Designing a minibinder for a bacterial DUF2442 domain-containing protein

Target sequence: MPTSTSDLLAARAVDVKVTNDELTVQLEDGRTLAVPLVWYPRLLHGSKRERARWRFIGRGVGIHWPSLDEDISVEGLLAGRRSAESQESLKRWFEARMSARPNKRIQPTARRARRG

Starting binder sequence: MWADIEIPFEKPIPKEKLEKFKKKSKRQMILYFEQFKEEQEGFKSSLEIKYDEKTKILKVHLETNLKMFFYFEYFVIVLVNRAERFKEKVDN

The two are predicted to dock like this:
Amino acid sequence: MPTSTSDLLAARAVDVKVTNDELTVQLEDGRTLAVPLVWYPRLLHGSKRERARWRFIGRGVGIHWPSLDEDISVEGLLAGRRSAESQESLKRWFEARMSARPNKRIQPTARRARRG
Amino acid sequence: MWADIEIPFEKPIPKEKLEKFKKKSKRQMILYFEQFKEEQEGFKSSLEIKYDEKTKILKVHLETNLKMFFYFEYFVIVLVNRAERFKEKVDN
Repeated sequence: MPTSTSDLLAARAVDVKVTNDELTVQLEDGRTLAVPLVWYPRLLHGSKRERARWRFIGRGVGIHWPSLDEDISVEGLLAGRRSAESQESLKRWFEARMSARPNKRIQPTARRARRG
Repeated sequence: MWADIEIPFEKPIPKEKLEKFKKKSKRQMILYFEQFKEEQEGFKSSLEIKYDEKTKILKVHLETNLKMFFYFEYFVIVLVNRAERFKEKVDN
């Protein structure tokens, strides 16, 4: 008997790499997906260490980053879906993160922003 | 909206590294703001990166008519972090 239809339809990740520019996922069926990192703001803001610490969900149908509390499905990656997180949700996450982990990076000499 | 970022370098930036930084940063800006083109009519964004070899100051200028202020500020933070990492690679 063939495996269940749900097993045949599930795409599973077997490896994950996050660079400053891309999220790259190796699939069980031999394909490699690469998507722009800017699609996932939490990964984009995460440190190198936080980006590297991930684990599989559902034997590879999803990927979880514990330190960023981010979940990304392989199905979503295949469909070209970027983060659907609202501006308010991302802001709350960012503010909570800043309270728990003070930023220690070197500040630029000058920085200005203006609302029109 | 616009943002100006200035990063002083201790060492001269090699030309090849500077061009690579410009190309990648512009590509990231385009990909990040693509999501807003269909949500905001007349949406525009631009990124300009200049380097003054005499002062060794890298200047990054981001400009957009995006109405969603937090998303603009979030990307400005991304650009700052990218530029600071670039500075670390060049100066160290």

All structures and binding outcomes here are computational predictions, not measurements.

Mutant 1. What do the substitutions E34K and Q35D, in helix 1, do to the starting binder?

Prediction: They are expected to hurt. Binder Gln35 originally rests against target Arg82, which binder Glu34 just grazes. The mutant cannot be placed reliably on the target, so its contacts offer no explanation. The starting design remains the current lead.

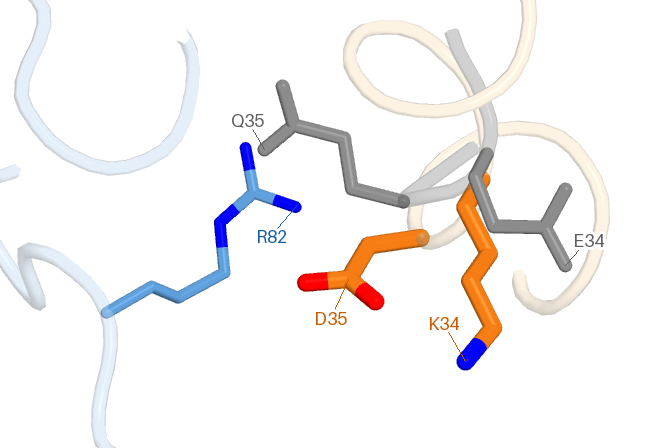
E34K and Q35D beside target Arg82, with old side chains gray, new ones orange and target residues blue. Here and below, any dashes link polar atoms that lie close in one sampled model; the discussion ignores those that don't recur across predictions.

Mutant 2. How does L31E, also in helix 1, affect binding?

Prediction: Predicted affinity is lower. Binder Leu31 lies against target Pro36, and the glutamate version has no dependable pose. A charged carboxylate is probably a poorer partner than leucine for the nonpolar proline ring.

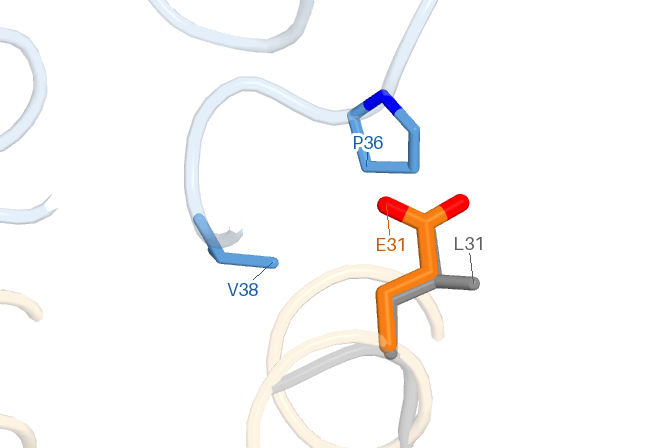
L31E laid onto the earlier design's pose, near target Pro36 and Val38.

Mutant 3. What follows from making Y71T and I77Y in helix 2?

Prediction: The mutant is predicted to bind more weakly. Binder Tyr71 hydrogen-bonds to the backbone of target Glu85 and touches target Gln87, while binder Ile77 meets target Phe94. Threonine may be too short, or the new tyrosine too bulky, but the mutant's placement is uncertain.

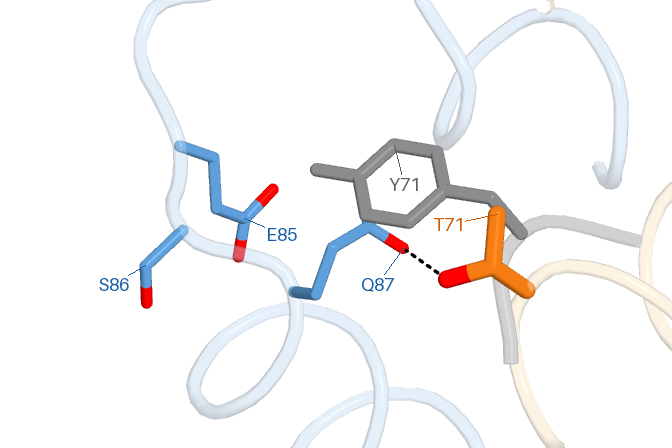
Y71T with target Glu85, Ser86 and Gln87.

Mutant 4. How does the binder fare with Y32A in helix 1 and F69W in helix 2?

Prediction: This pair is expected to hurt. Binder Tyr32 covers target Val38, and binder Phe69 leans on target Arg115. Alanine would offer the valine much less surface, though no trustworthy pose emerges and neither substitution is tested alone.

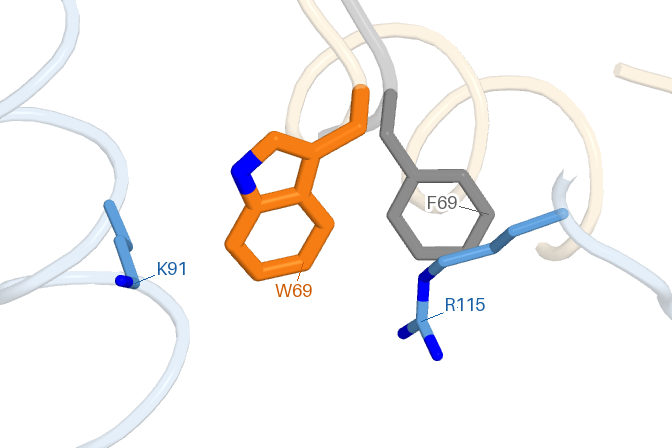
F69W with target Lys91 and Arg115.

Mutant 5. What is the effect of Y74I in helix 2?

Prediction: Predicted affinity is higher, and this mutant becomes the current lead. Binder Tyr74 touched target Pro41, His45 and Leu90 and hydrogen-bonded to the Pro41 backbone. Isoleucine keeps His45 and picks up target Phe94, suggesting that a compact hydrophobic side chain fits this largely nonpolar patch well enough to outweigh the lost bond. Elsewhere, binder Ala3 and Tyr32 gain contacts with target Ala113 and Leu44 respectively, while binder Gln28 loses its hydrogen bond to target Asp21.

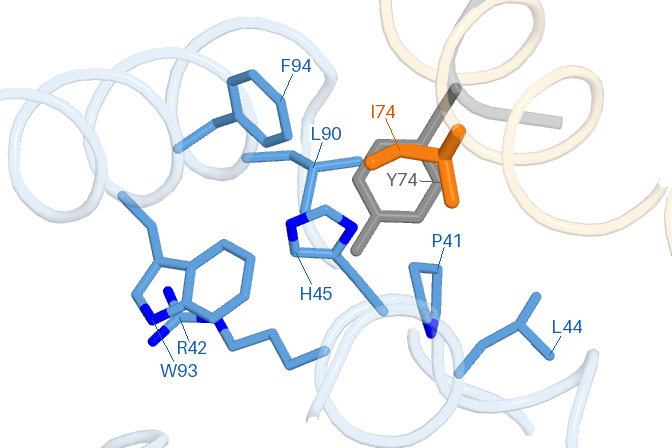
Y74I among target Pro41, His45, Leu90 and Phe94.

Mutant 6. With Ile74 in place, what happens on making M1R in strand 1 and I74N?

Prediction: Weaker binding is predicted. Binder Met1 sits against target Arg115, and binder Ile74 against target His45 and Phe94. The mutant has no reliable pose. Arginine could repel Arg115, and polar asparagine could suit Phe94 poorly, so either may contribute.

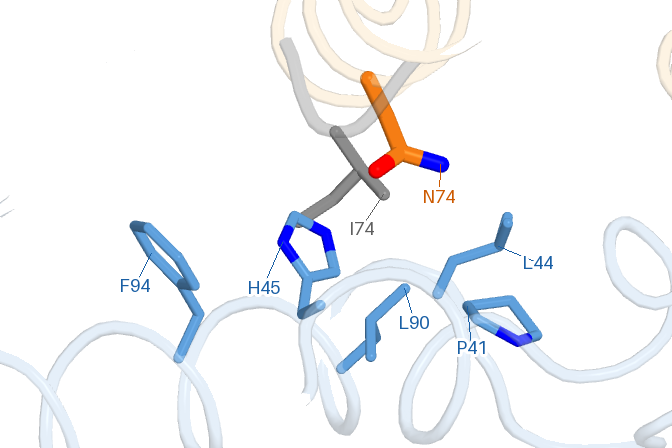
I74N among target Pro41, Leu44, His45, Leu90 and Phe94.

Mutant 7. How do F69P and V78F, both in helix 2, compare with the current lead?

Prediction: The mutant is predicted to bind far more tightly, and both substitutions are carried forward. Binder Val78 touched target Leu44, whereas phenylalanine also reaches target Val38, plausibly covering more hydrophobic surface. Binder Pro69 only brushes target Gln87, giving up Phe69's backbone hydrogen bond to that residue and its contact with target Arg115, but proline may suit the start of a helix. Binder Trp2 and Asp4 also gain backbone hydrogen bonds to target Gly116 and Arg114. The credit belongs to the pair.

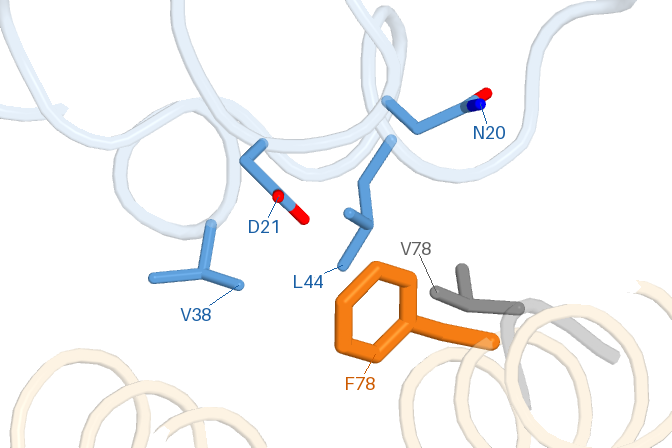
V78F with target Asn20, Asp21, Val38 and Leu44.

Mutant 8. What does E84I, farther along helix 2, do?

Prediction: It is expected to hurt badly. Binder Glu84 only grazes target Thr109, and isoleucine makes no lasting contact. Yet the binder shifts, and its Trp2 loses contacts with target Arg114 and Gly116. The local contacts do not explain so large an effect; perhaps a beta-branched side chain sits poorly at this point in the helix.

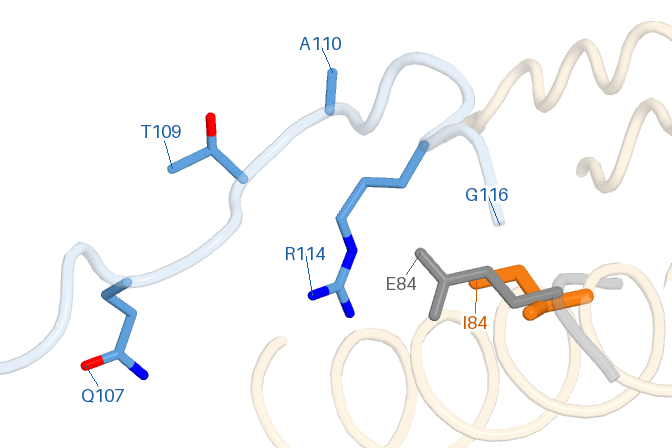
E84I with target Gln107, Thr109, Ala110, Arg114 and Gly116.

Mutant 9. What comes of combining W2E in strand 1 with I74F?

Prediction: Predicted affinity is much lower. Binder Trp2 lies along target Arg114, Arg115 and Gly116, with a backbone hydrogen bond to the last, whereas glutamate hardly engages this segment. Binder Phe74 keeps isoleucine's partners and adds target Pro41 and Trp93, but the pose moves and binder Tyr32 and Tyr71 lose target Leu44 and Pro41 respectively. The larger ring may displace its neighbors, although its effect cannot be separated from that of W2E.

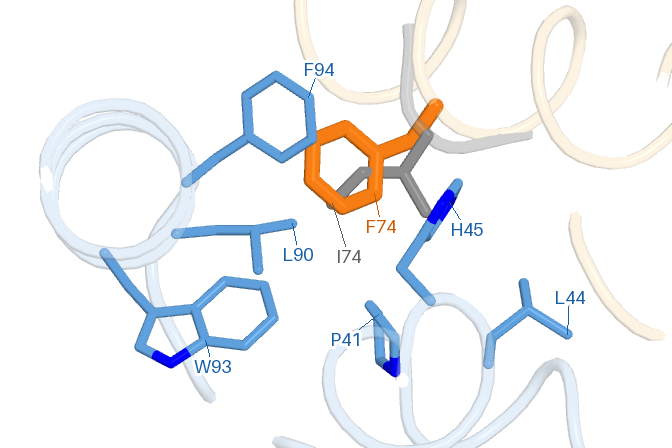
I74F among target Pro41, His45, Leu90, Trp93 and Phe94.

Mutant 10. How does helix 2 respond to F70Y and R82K?

Prediction: The pair is expected to help and joins the current lead. Like phenylalanine, binder Tyr70 contacts target Lys91, Phe94 and Glu95, but it also touches target Gln87 and hydrogen-bonds to Glu95. Binder Lys82 gives up arginine's salt bridge to target Asp21, which instead gains packing from binder Lys24 and a hydrogen bond from binder Gln28. Strand 1 loses backbone bonds to target Arg114 and Gly116. The added hydroxyl is a plausible benefit, though it is not tested alone.

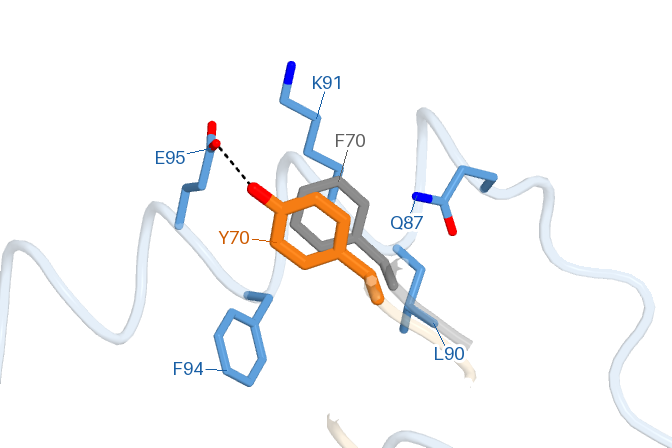
F70Y with target Gln87, Lys91, Phe94 and Glu95.

Mutant 11. What if L31E is paired with Y70F?

Prediction: This mutant is predicted to bind more weakly. Binder Glu31 retains leucine's contacts with target Pro36 and Arg82, but puts a charge beside the proline. Binder Phe70 stays on the target helix, gaining Leu90 there and losing the hydrogen bond to Glu95. Since L31E was unfavorable alone, the missing hydroxyl need not be the cause.

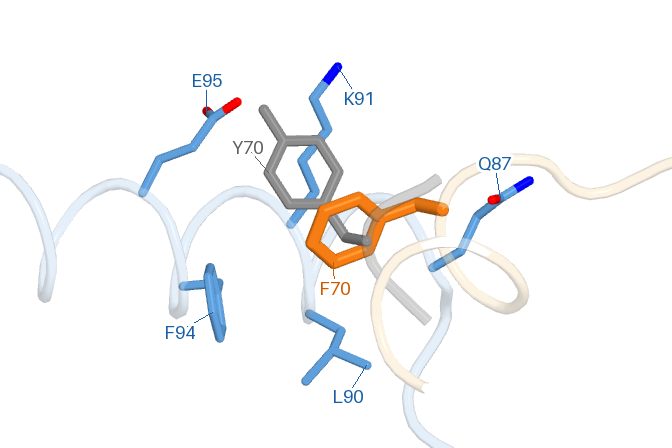
Y70F with target Gln87, Leu90, Lys91, Phe94 and Glu95.

Mutant 12. What is the result of Q28W in helix 1 and N81W in helix 2?

Prediction: Much weaker binding is expected. Binder Trp28 keeps glutamine's hydrogen bond to target Asp21 but not its contact with target Val38. Binder Trp81 reaches target Arg105, where asparagine had no regular partner. The binder shifts, gaining strand contacts but breaking the salt bridge from its Lys24 to target Asp21. One or both bulky rings may keep the helices from seating as before.

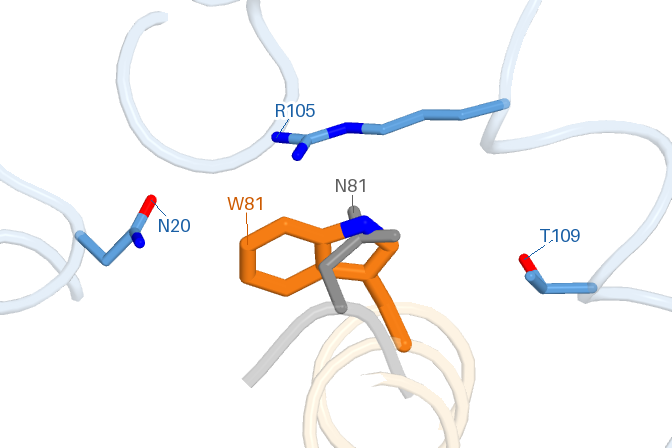
N81W with target Asn20, Arg105 and Thr109.

Mutant 13. How do W2S and E84L affect the current lead?

Prediction: Predicted affinity is about the same, so neither is kept. Binder Ser2 only skims the target's tail, where tryptophan had packing and a backbone hydrogen bond with Arg114. Binder Leu84 touches target Pro108 more lightly than glutamate did. New contacts from binder Pro69 to target Gln87 and binder Glu73 to target Phe94 may compensate. Neither replaced side chain appears essential here.

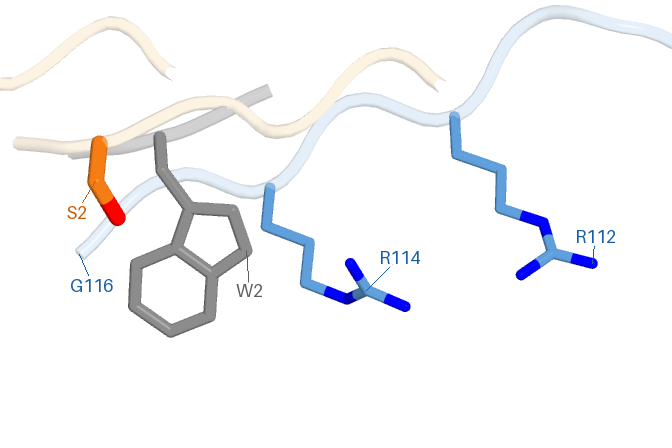
W2S with target Arg112, Arg114 and Gly116.

Mutant 14. What does K24R do in helix 1?

Prediction: Binding is expected to be essentially unchanged, and the current lead keeps Lys24. Arginine loses lysine's packing against target Asp21 but preserves the salt bridge, suggesting that either positive side chain serves.

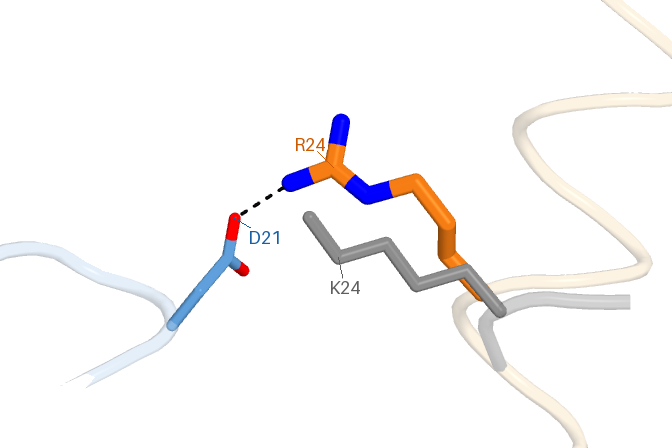
K24R beside target Asp21.

Mutant 15. What happens with I5P in strand 1 and R85Q in helix 2?

Prediction: These substitutions are expected to hurt. Binder Ile5 has no consistent target contact, and proline just brushes target Thr109. Binder Gln85 hydrogen-bonds to target Asn20, where arginine only packed, and binder Gln28 and Phe78 also gain contacts there. These gains do not explain the result. Proline, lacking a backbone NH, may disturb the binder's strand.

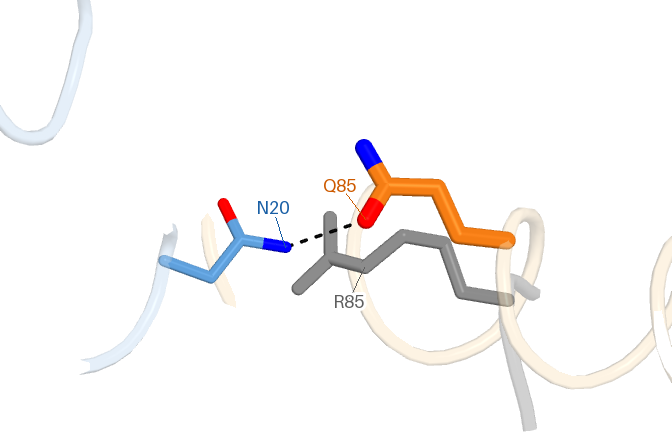
R85Q beside target Asn20.

Mutant 16. How does the binder fare with I5M and E84Q?

Prediction: Predicted affinity is little changed, and the current lead stands. Binder Met5 lightly touches target Ala110 and Arg111, which isoleucine did not. Binder Gln84 trades glutamate's packing on target Pro108 for a glancing contact with target Thr109. A negative charge at binder position 84 seems dispensable.

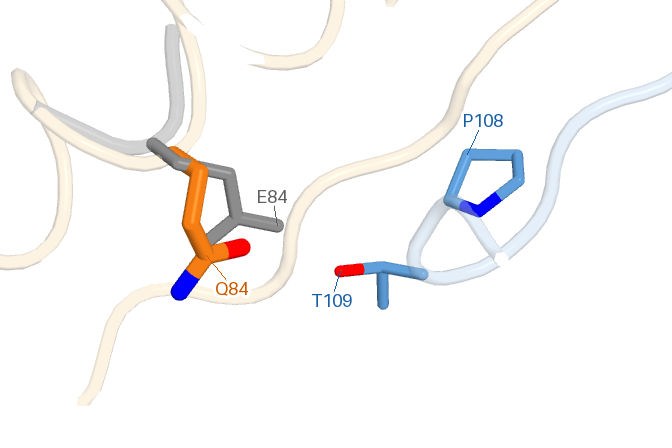
E84Q with target Pro108 and Thr109.

The best design overall is mutant 10, which carries F69P, F70Y, Y74I, V78F and R82K and is predicted to bind far more tightly than the start, with a confidently modelled interface.

Final binder sequence: MWADIEIPFEKPIPKEKLEKFKKKSKRQMILYFEQFKEEQEGFKSSLEIKYDEKTKILKVHLETNLKMPYYFEIFVIFLVNKAERFKEKVDN

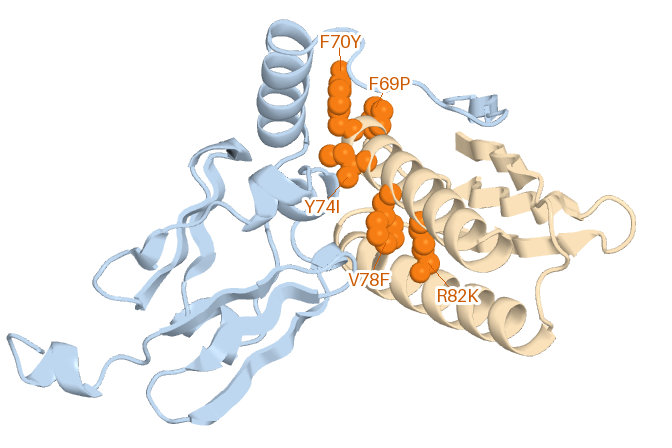
The final complex, with the target pale blue, the binder pale orange and side chains that differ from the start as orange spheres.

Against this target, the predictions favor a hydrophobic face on binder helix 2. The clearest preference is for compact, nonpolar Ile74 against target His45, Leu90 and Phe94, with binder Ile77 alongside. Binder Phe78 on target Leu44 and binder Tyr70 bonding to target Glu95 are also favored, though they arrived with Pro69 and Lys82 respectively. Binder Tyr71 adds a ring against target Pro41 and Leu90 and a hydrogen bond to the target backbone.

On helix 1, the favored design sets Leu31 and Tyr32 against target Pro36, Val38 and Leu44, and offers target Asp21 a positive side chain at position 24 and a hydrogen bond from Gln28. Strand 1 pairs with the target backbone at Arg114, apparently without requiring tryptophan at position 2. The predictions argue against glutamate at binder position 31 and isoleucine at 84. With less certainty, because they were tried only in pairs, they also discourage asparagine or phenylalanine at 74, small residues at 32 and 71, tyrosine at 77, tryptophans at 28 and 81, glutamate at 2 and proline at 5.